Client: The target is ribosomal RNA small subunit methyltransferase E from Helicobacter: MRFCYHKESGSHELCIEGELFVHLYKSRRTKKETPLAFCNLMDGKLHHYVQVEITKKSALLSLQSSQDYVVLPKKTHLLWAITESKNIEKTLPILNQLGVRKLSLFYANRSQRNEKISLPRLEKILIASCEQCGRSTLMELEILKNTKEALALYPSAKILHFGGKCFGQGDFEHGVMIGPEGGFDAEEVRAFLGHEILGIDGGIVLRSESAALFIAALGL

The starting design is a 65-residue minibinder: FEYWRNENRTVVLWPDMEGRRYAIVIDHLPGGRVRFREFDLDDPDDDFDYDEYFAGFSPEDYHRN

The two are predicted to dock like this:
């Protein structure tokens, strides 16, 4: 664990209570003299706090120092068709470690429509991943209605699909779209007009999660 | 995880991905083509050739995250 998340990190004092207090002072047995590192994932700083006062259920911490701490993400924007929610949740920490800047989830025509995606739950997973790996910025998350809306919002997006020819050393800042397990249907493929189509050697078909890892790793 | 990268290849190694060792190899081929391969390093049938995949890397190509 590289730091603790707290949205008020940088304040002169922090009051630590509830679940975070139990974690820091009962489970980890944090020593009084040891500064604790905190990050808010917003200000590009690591804030070190020292214990001023502790009770049975709370601790008061005072800001000792702040230092610049910027672990820039890669520029990669992933447009990922919704698959099973537990596969997305399992893959998300790995995408975070690989530095994906933004994840746009969307319901492709062959996506599982009964999958309920909770942005607050995904955000919690990302925050925990940042605490463990030391990433100092929160991945941007959104859910888009469908493939056409995603392409309309990101008209320069590239699409990983059959028939792709040149896979240039490209900037993934404008998005790379990945289909659901069943692929895109003919209606969706017609909407690809004007977008660069990326291919893999030999026309190999990847599982959706593997395609996400491929693009994230390529963007390292 | 750890990775190695030069202009022709990226190798990513996870020492523990759900209790297994895992690798990805990405090759940049002529004509702008890209090849992607995945390996379960604990699968005896999935023979990852370290000599082949690490050929051409130098110490400065190594990164740990």
């Amino acid at each position: 664990m590289r730091f603790c998340y707290h949205k008020e990190s940088g304040s002169h004092e922090l009051c630590i209570e509830g679940e975070l207090f139990v974690h820091l002072y009962k489970s980890r047995r944090t020593k009084k003299e040891t500064p604790l590192a905190f990050c808010n994932l917003m200000d590009g700083k690591l804030h070190h706090y020292v214990q001023v006062e502790i009770t049975k259920k709370s601790a008061l911490l005072s800001l000792q120092s702040s230092q610049d701490y910027v672990v820039l993400p890669k520029k990669t924007h992933l447009l990922w068709a919704i698959t099973e929610s537990k596969n997305i949740e399992k893959t998300l920490p790995i995408l975070n470690q690989l530095g994906v800047r933004k994840l746009s989830l969307f319901y492709a025509n062959r996506s599982q429509r009964n999958e309920k995606i909770s942005l607050p739950r995904l955000e919690k997973i990302l925050i925990a991943s940042c605490e463990q790996c030391g990433r100092s910025t929160l991945m941007e998350l959104e859910i888009l209605k469908n493939t056409k809306e995603a392409l309309a919002l990101y008209p320069s997006a590239k699409i990983l699909h059959f028939g792709g020819k040149c896979f240039g050393q490209g900037d993934f800042e404008h998005g790379v779209m990945i289909g659901p397990e069943g692929g895109f249907d003919a209606e969706e493929v017609r909407a690809f007009l004007g977008h660069e189509i990326l291919g893999i050697d030999g026309g190999i078909v990847l599982r959706s999660e593997s395609a996400a890892l491929f693009i994230a790793a390529l963007g390292l | 995880f750890e990775y190695w990268r030069n202009e022709n290849r990226t190798v990513v190694l996870w020492p523990d991905m759900e209790g297994r060792r895992y690798a990805i190899v990405i090759d940049h081929l002529p004509g702008g083509r890209v090849r992607f391969r995945e390996f379960d390093l604990d699968d005896p049938d999935d023979d990852f050739d370290y000599d082949e995949y690490f050929a051409g890397f130098s110490p400065e190509d190594y990164h740990r995250n």

How does it sit?

Consultant: All structures and outcomes here are predictions from modelled interfaces, not measurements. Binder Ile26, Val34 and Phe36 cover a hydrophobic patch around target Phe214, while Phe1, Trp14 and Met17 meet the target helix bearing Ile94 and Leu98. Binder Gly32 and Val34 form backbone hydrogen bonds with target Phe167 and Asp201, and Arg5 reaches a target helix's end. Every residue we discuss numbered above 65 is the target's.

Client: What does the first trial, F1M/V34Y, do?

Consultant: Phe1 rests against target Gln97 and Leu98, Val34 against Phe167 and Phe214. The modelled interface improves greatly, making this the working design. Met1 keeps only Leu98, while Tyr34 adds Leu218. Its ring may fill the patch better, though neither change is isolated.

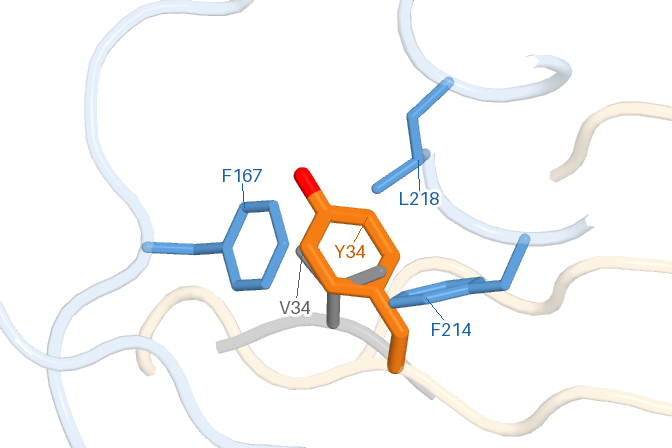
V34Y beside target Phe167, Phe214 and Leu218, with the old side chain gray, the new orange and target residues blue. Here and below, any dashes link polar atoms that lie close in one sampled model; the description keeps to bonds found in a majority of the models.

Client: And V12L/Y34F?

Consultant: Val12 grazes target Leu98, Ala217 and Leu220; Tyr34 covers the patch. The pair is computed to be strongly unfavorable, with no reliable pose. Crowding at 12 or the missing hydroxyl could be responsible.

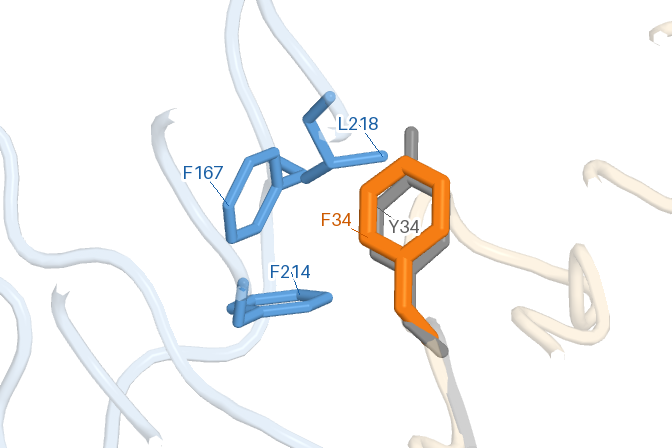
Y34F overlaid on the earlier pose, near target Phe167, Phe214 and Leu218.

Client: What about W14Y/I24F?

Consultant: Trp14 contacts target Ile94 and Leu98 and hydrogen-bonds to Gln97; Ile24 skims Leu213. The modelled interface improves markedly, and both changes carry forward. Tyr14 keeps Ile94, Phe24 meets Ile94 and Leu213, Met1 and Pro15 engage Gln97, and Met17 reaches Pro93. The binder may settle better along that helix.

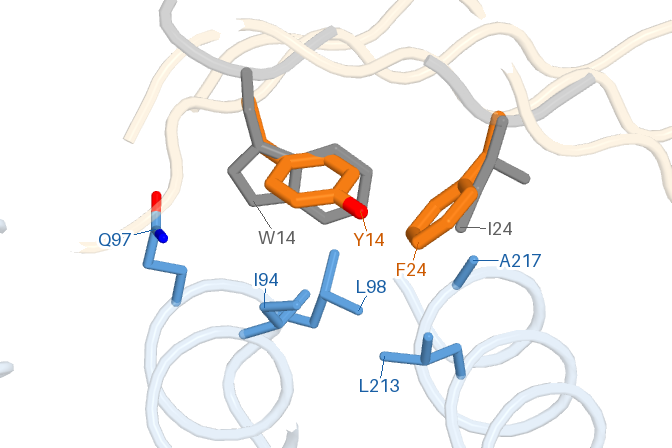
W14Y/I24F with target Ile94, Gln97, Leu98 and Leu213.

Client: How does M17L/F39Y fare?

Consultant: Loop residue Met17 touches target Pro93, Ala128, Ser129 and Gln132; Phe39 has no lasting contact. Here the modelled interface deteriorates. Leu17 misses Gln132, and Phe24 trades Ile94 and Leu213 for Ala217, although Glu38 gains a salt bridge to Arg207. Branched leucine may lack methionine's reach.

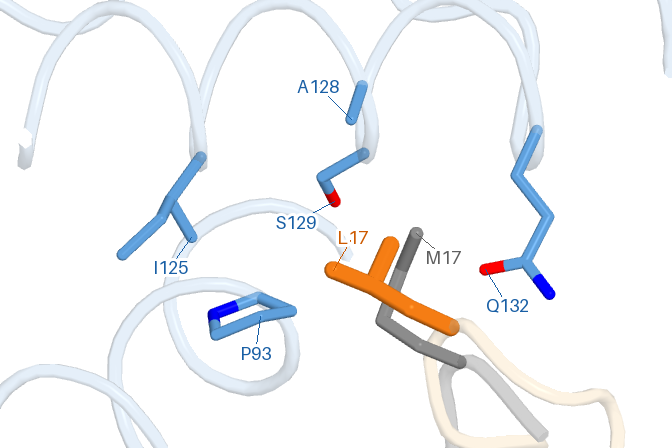
M17L among target Pro93, Ala128, Ser129 and Gln132.

Client: And R5P/R33F?

Consultant: Arg5 hydrogen-bonds to the target backbone at Ala217, Leu218 and Leu220, and Arg33 forms a salt bridge with Asp201. The result is computed to be very unfavorable. No dependable pose emerges; both polar interactions are presumably lost, and proline may distort the first strand.

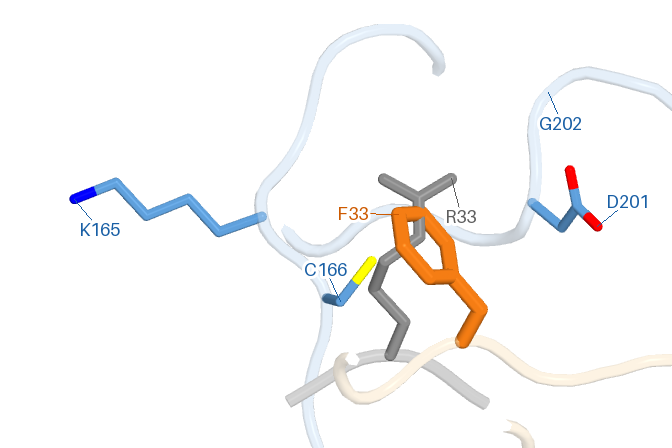
R33F near target Lys165, Cys166 and Asp201.

Client: What happens with V12Y/G31L?

Consultant: Val12 lies lightly against the target near Leu220, and Gly31 brushes Cys166. The modelled interface deteriorates sharply, leaving the placement uncertain. Tyrosine may be too bulky, or the loop may need glycine's flexibility.

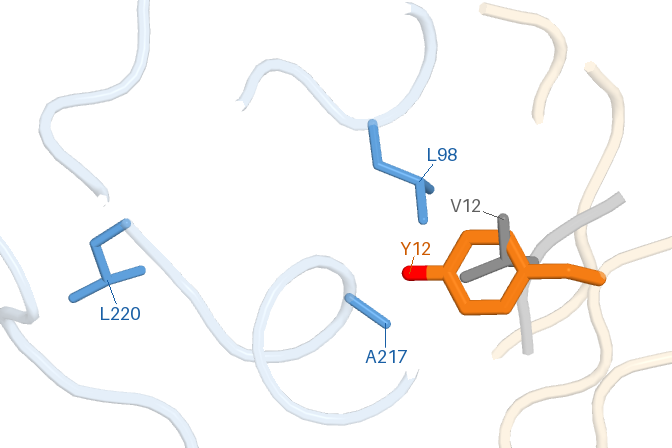
V12Y beside target Leu98, Ala217 and Leu220.

Client: How about M1Q/I26Y?

Consultant: Met1 contacts target Gln97 and Leu98; Ile26 sits on Phe214 and Ala217. This trial is computed to be highly unfavorable and yields no trustworthy pose. Both changes bring polar groups to largely nonpolar surfaces, a possible cause.

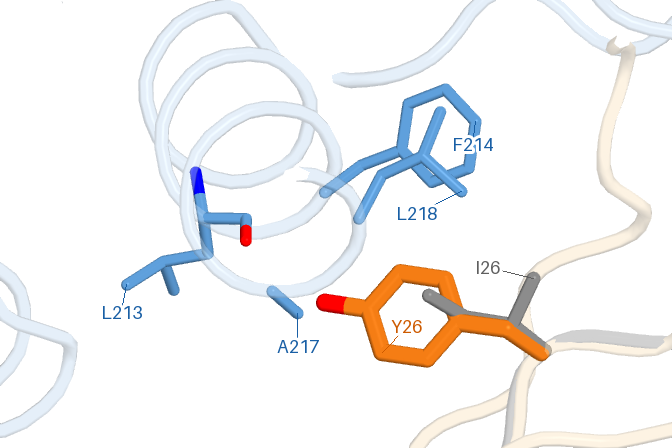
I26Y superimposed on the earlier pose, by target Phe214 and Ala217.

Client: And R5M/G32M?

Consultant: Arg5 holds the target helix's end, and Gly32 pairs with the backbone of Phe167. The modelled interface deteriorates badly. Met32 leans on Phe167, but Met5 finds no stable partner, and Phe24, Ile26 and Leu29 lose contacts. Methionine's side chain cannot donate arginine's hydrogen bonds, which probably contributes.

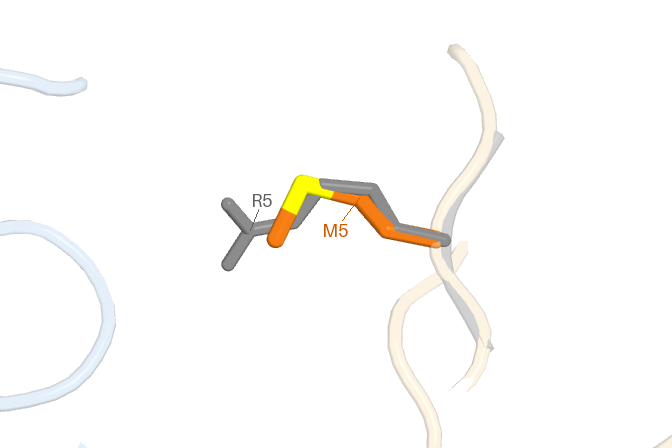
R5M, with the old binder laid onto the new pose.

Client: What of Y3R/R5I?

Consultant: Tyr3 and Arg5, on the first strand, both lie against target Leu220. Replacing them is computed to be strongly unfavorable. The pose is unresolved, but arginine at 3 apparently cannot make up for what is removed.

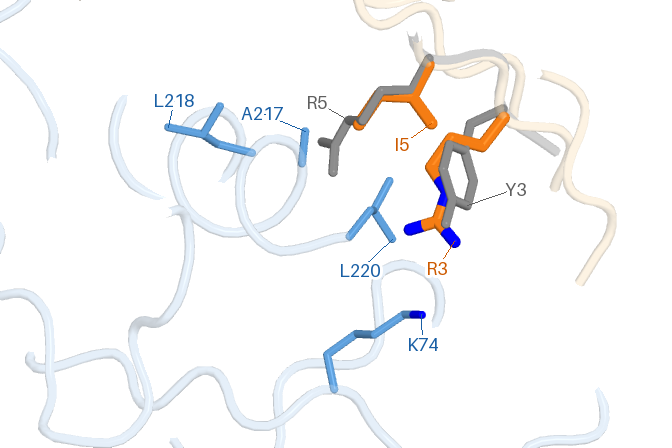
Y3R/R5I placed on the earlier pose, near target Lys74, Ala217, Leu218 and Leu220.

Client: And V12M/N65Q?

Consultant: Val12 makes only glancing contact around target Leu98, as does terminal Asn65 with Lys74. The modelled interface deteriorates severely. Met12 presses on Leu98, Gln65 grazes Gln97 and Leu98, and the binder shifts, breaking hydrogen bonds from Arg5 to Leu220 and Pro15 to Gln97. Extra bulk at 12 may displace it.

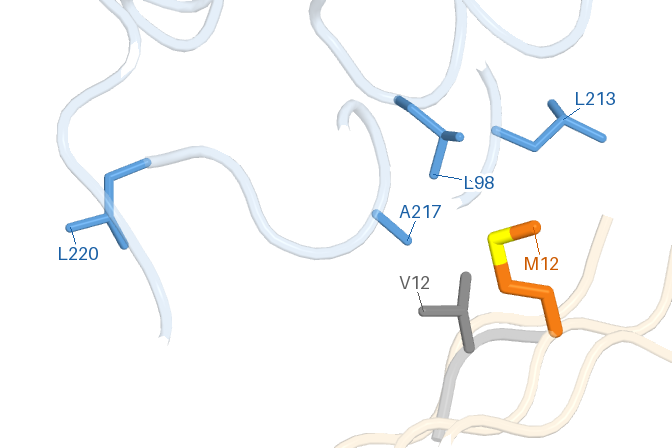
V12M among target Leu98, Leu213, Ala217 and Leu220.

Client: What does F36L/E38L do?

Consultant: Phe36 nestles among target Leu206, Ser210, Leu213 and Phe214, while Glu38 hydrogen-bonds to Ser210. These changes are computed to be very unfavorable, without a credible pose. Leucine probably underfills the ring's site and cannot supply glutamate's hydrogen bond.

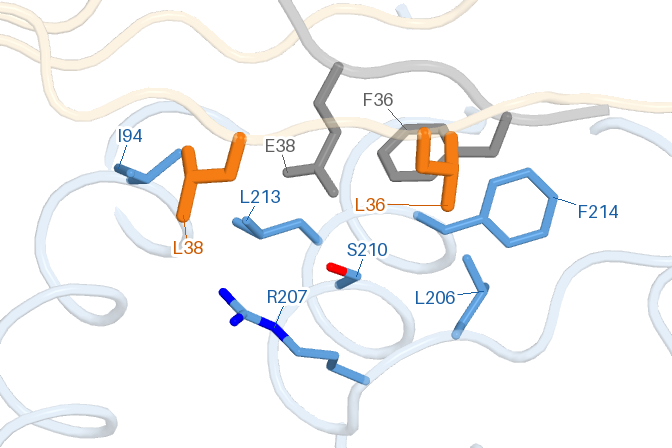
F36L/E38L with target Leu206, Arg207, Ser210, Leu213 and Phe214.

Client: And Y3A/I26F?

Consultant: Tyr3 covers target Leu220; Ile26 meets Phe214 and Ala217. The modelled interface deteriorates greatly, and no placement is convincing. Alanine may leave Leu220 exposed, while phenylalanine may crowd the helix.

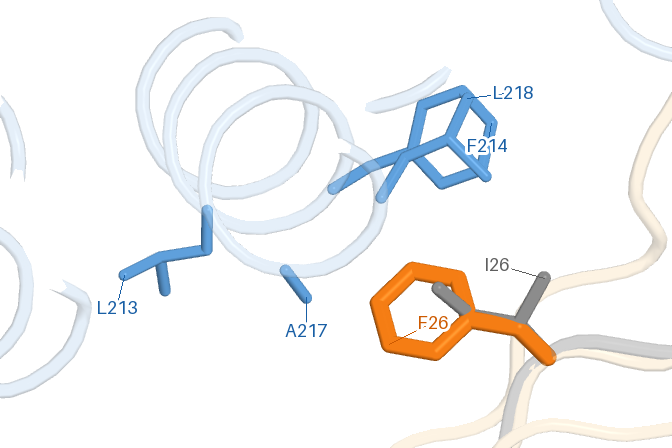
I26F overlaid on the earlier pose, against target Phe214 and Ala217.

Client: How does R5D/V12M turn out?

Consultant: Arg5 bonds to the target backbone around Leu218, with Val12 in faint contact nearby. The combination is computed to be highly unfavorable. With no reliable pose, I can only infer that backbone carbonyls repel aspartate or that methionine crowds its site.

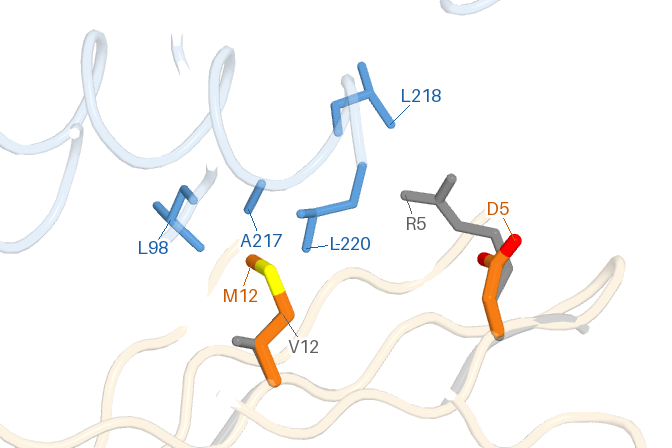
R5D/V12M set on the earlier pose, near target Leu98, Ala217, Leu218 and Leu220.

Client: And Y3T/M17L?

Consultant: Tyr3 touches target Leu220, and Met17 bridges the helices carrying Pro93 and Gln132. The modelled interface deteriorates steeply, with the pose left in doubt. Both replacements may be too short to preserve the packing.

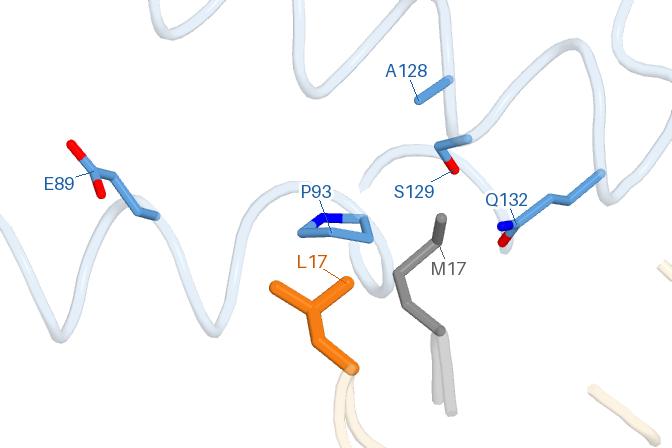
M17L near target Pro93, Ala128, Ser129 and Gln132.

Client: What about I26R/N65L?

Consultant: Ile26 faces target Phe214 and Ala217; Asn65 just reaches Lys74. This pair is computed to be strongly unfavorable and has no settled pose. Burying a charge in the hydrophobic patch seems the likelier cost.

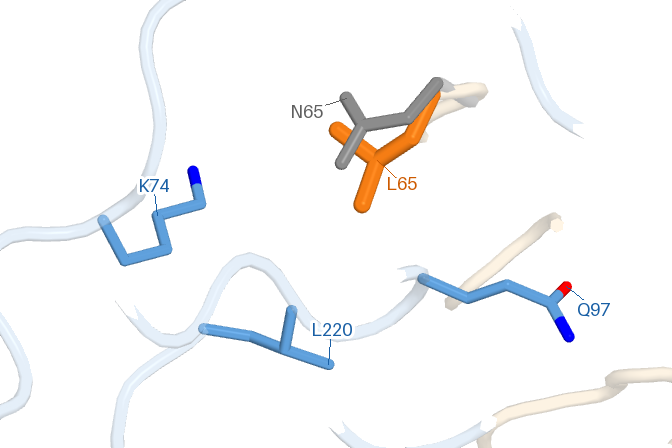
N65L superimposed on the earlier pose, by target Lys74, Gln97 and Leu220.

Client: And F24I/F39Y?

Consultant: Phe24 contacts target Ile94 and Leu213; Phe39 has no consistent partner. The modelled interface improves, and this becomes the working design. The restored Ile24 only skims Leu213 and Ala217, and Tyr39 makes no lasting contact, so the contacts do not explain the gain.

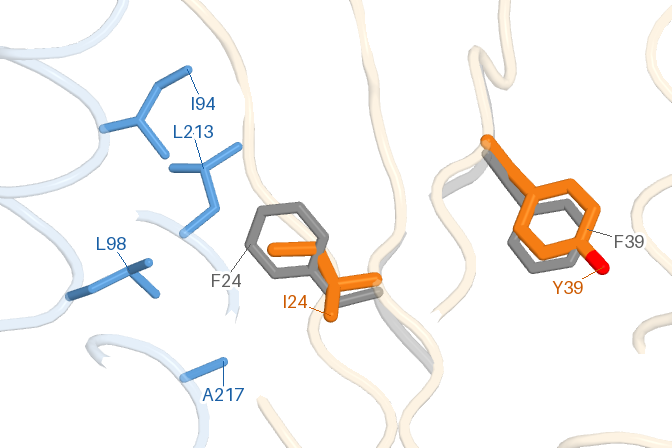
F24I/F39Y with target Ile94, Leu98, Leu213 and Ala217.

Client: What comes of L29V/Y34E?

Consultant: Leu29 leans on target Asp201, Tyr34 on Phe167, Phe214 and Leu218. The trial is computed to be very unfavorable. Its pose is uncertain, but charged glutamate probably suits those nonpolar neighbors poorly.

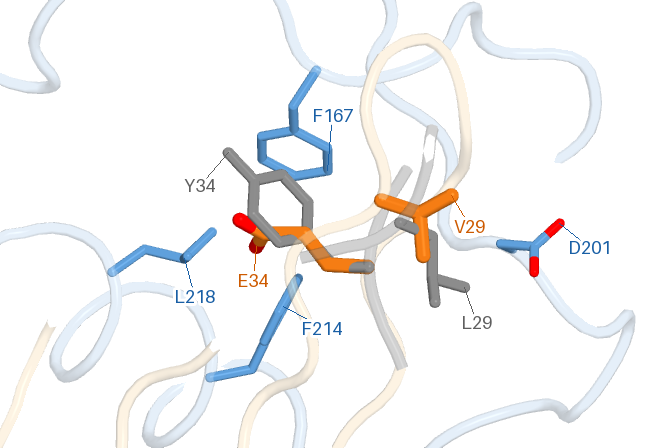
L29V/Y34E placed on the earlier pose, beside target Phe167, Asp201, Phe214 and Leu218.

Client: And I26F/L29R?

Consultant: Ile26 now touches target Phe214, Ala217 and Leu218, and Leu29 still meets Asp201. The modelled interface deteriorates sharply. Phe26 keeps those partners, but Arg29 holds none steadily, and Phe36 loses Ser210 and Leu213. The added ring may displace Phe36, though the lost Leu29 packing could also matter.

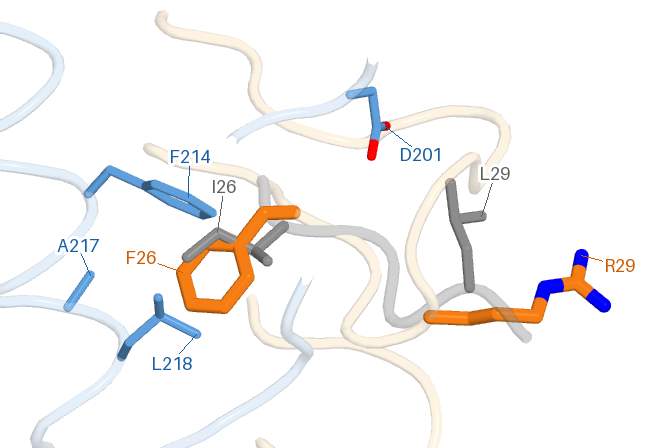
I26F/L29R near target Asp201, Phe214, Ala217 and Leu218.

Client: Which design ranks best overall?

Consultant: The one carrying F1M/W14Y/V34Y/F39Y, whose modelled interface is confident and improves greatly on the start: MEYWRNENRTVVLYPDMEGRRYAIVIDHLPGGRYRFREYDLDDPDDDFDYDEYFAGFSPEDYHRN

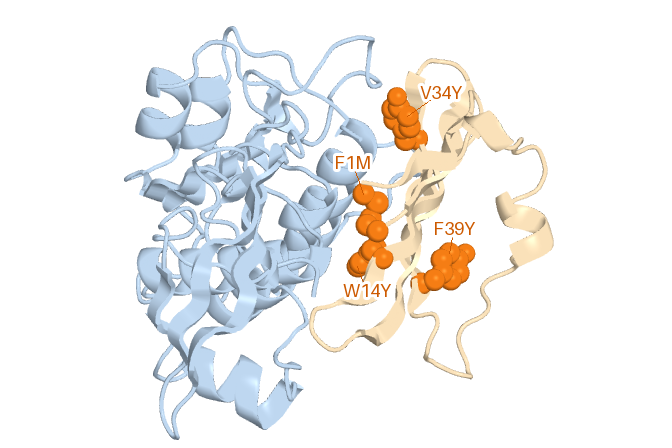
The final complex, target pale blue and binder pale orange, with side chains that differ from the start as orange spheres.

Client: So what does this target want from a binder?

Consultant: The predictions favor aromatic Tyr34 and Phe36 with compact, nonpolar Ile26 around target Phe214. Beside that core, they favor Met1 and Tyr14 along the target's Ile94 helix, flexible Met17 reaching Gln132, Tyr3 over Leu220 and Leu29 against Asp201. The polar anchors are Arg5 at the helix end, Gly32 paired with Phe167, Arg33 opposite Asp201, and Glu38 at Arg207 and Ser210.

They disfavor replacing Tyr3 or Arg5, enlarging Val12, shrinking Phe36, putting a ring or charge at 26, and placing an acid at 34. Since the changes come in pairs, each single-position preference remains an inference.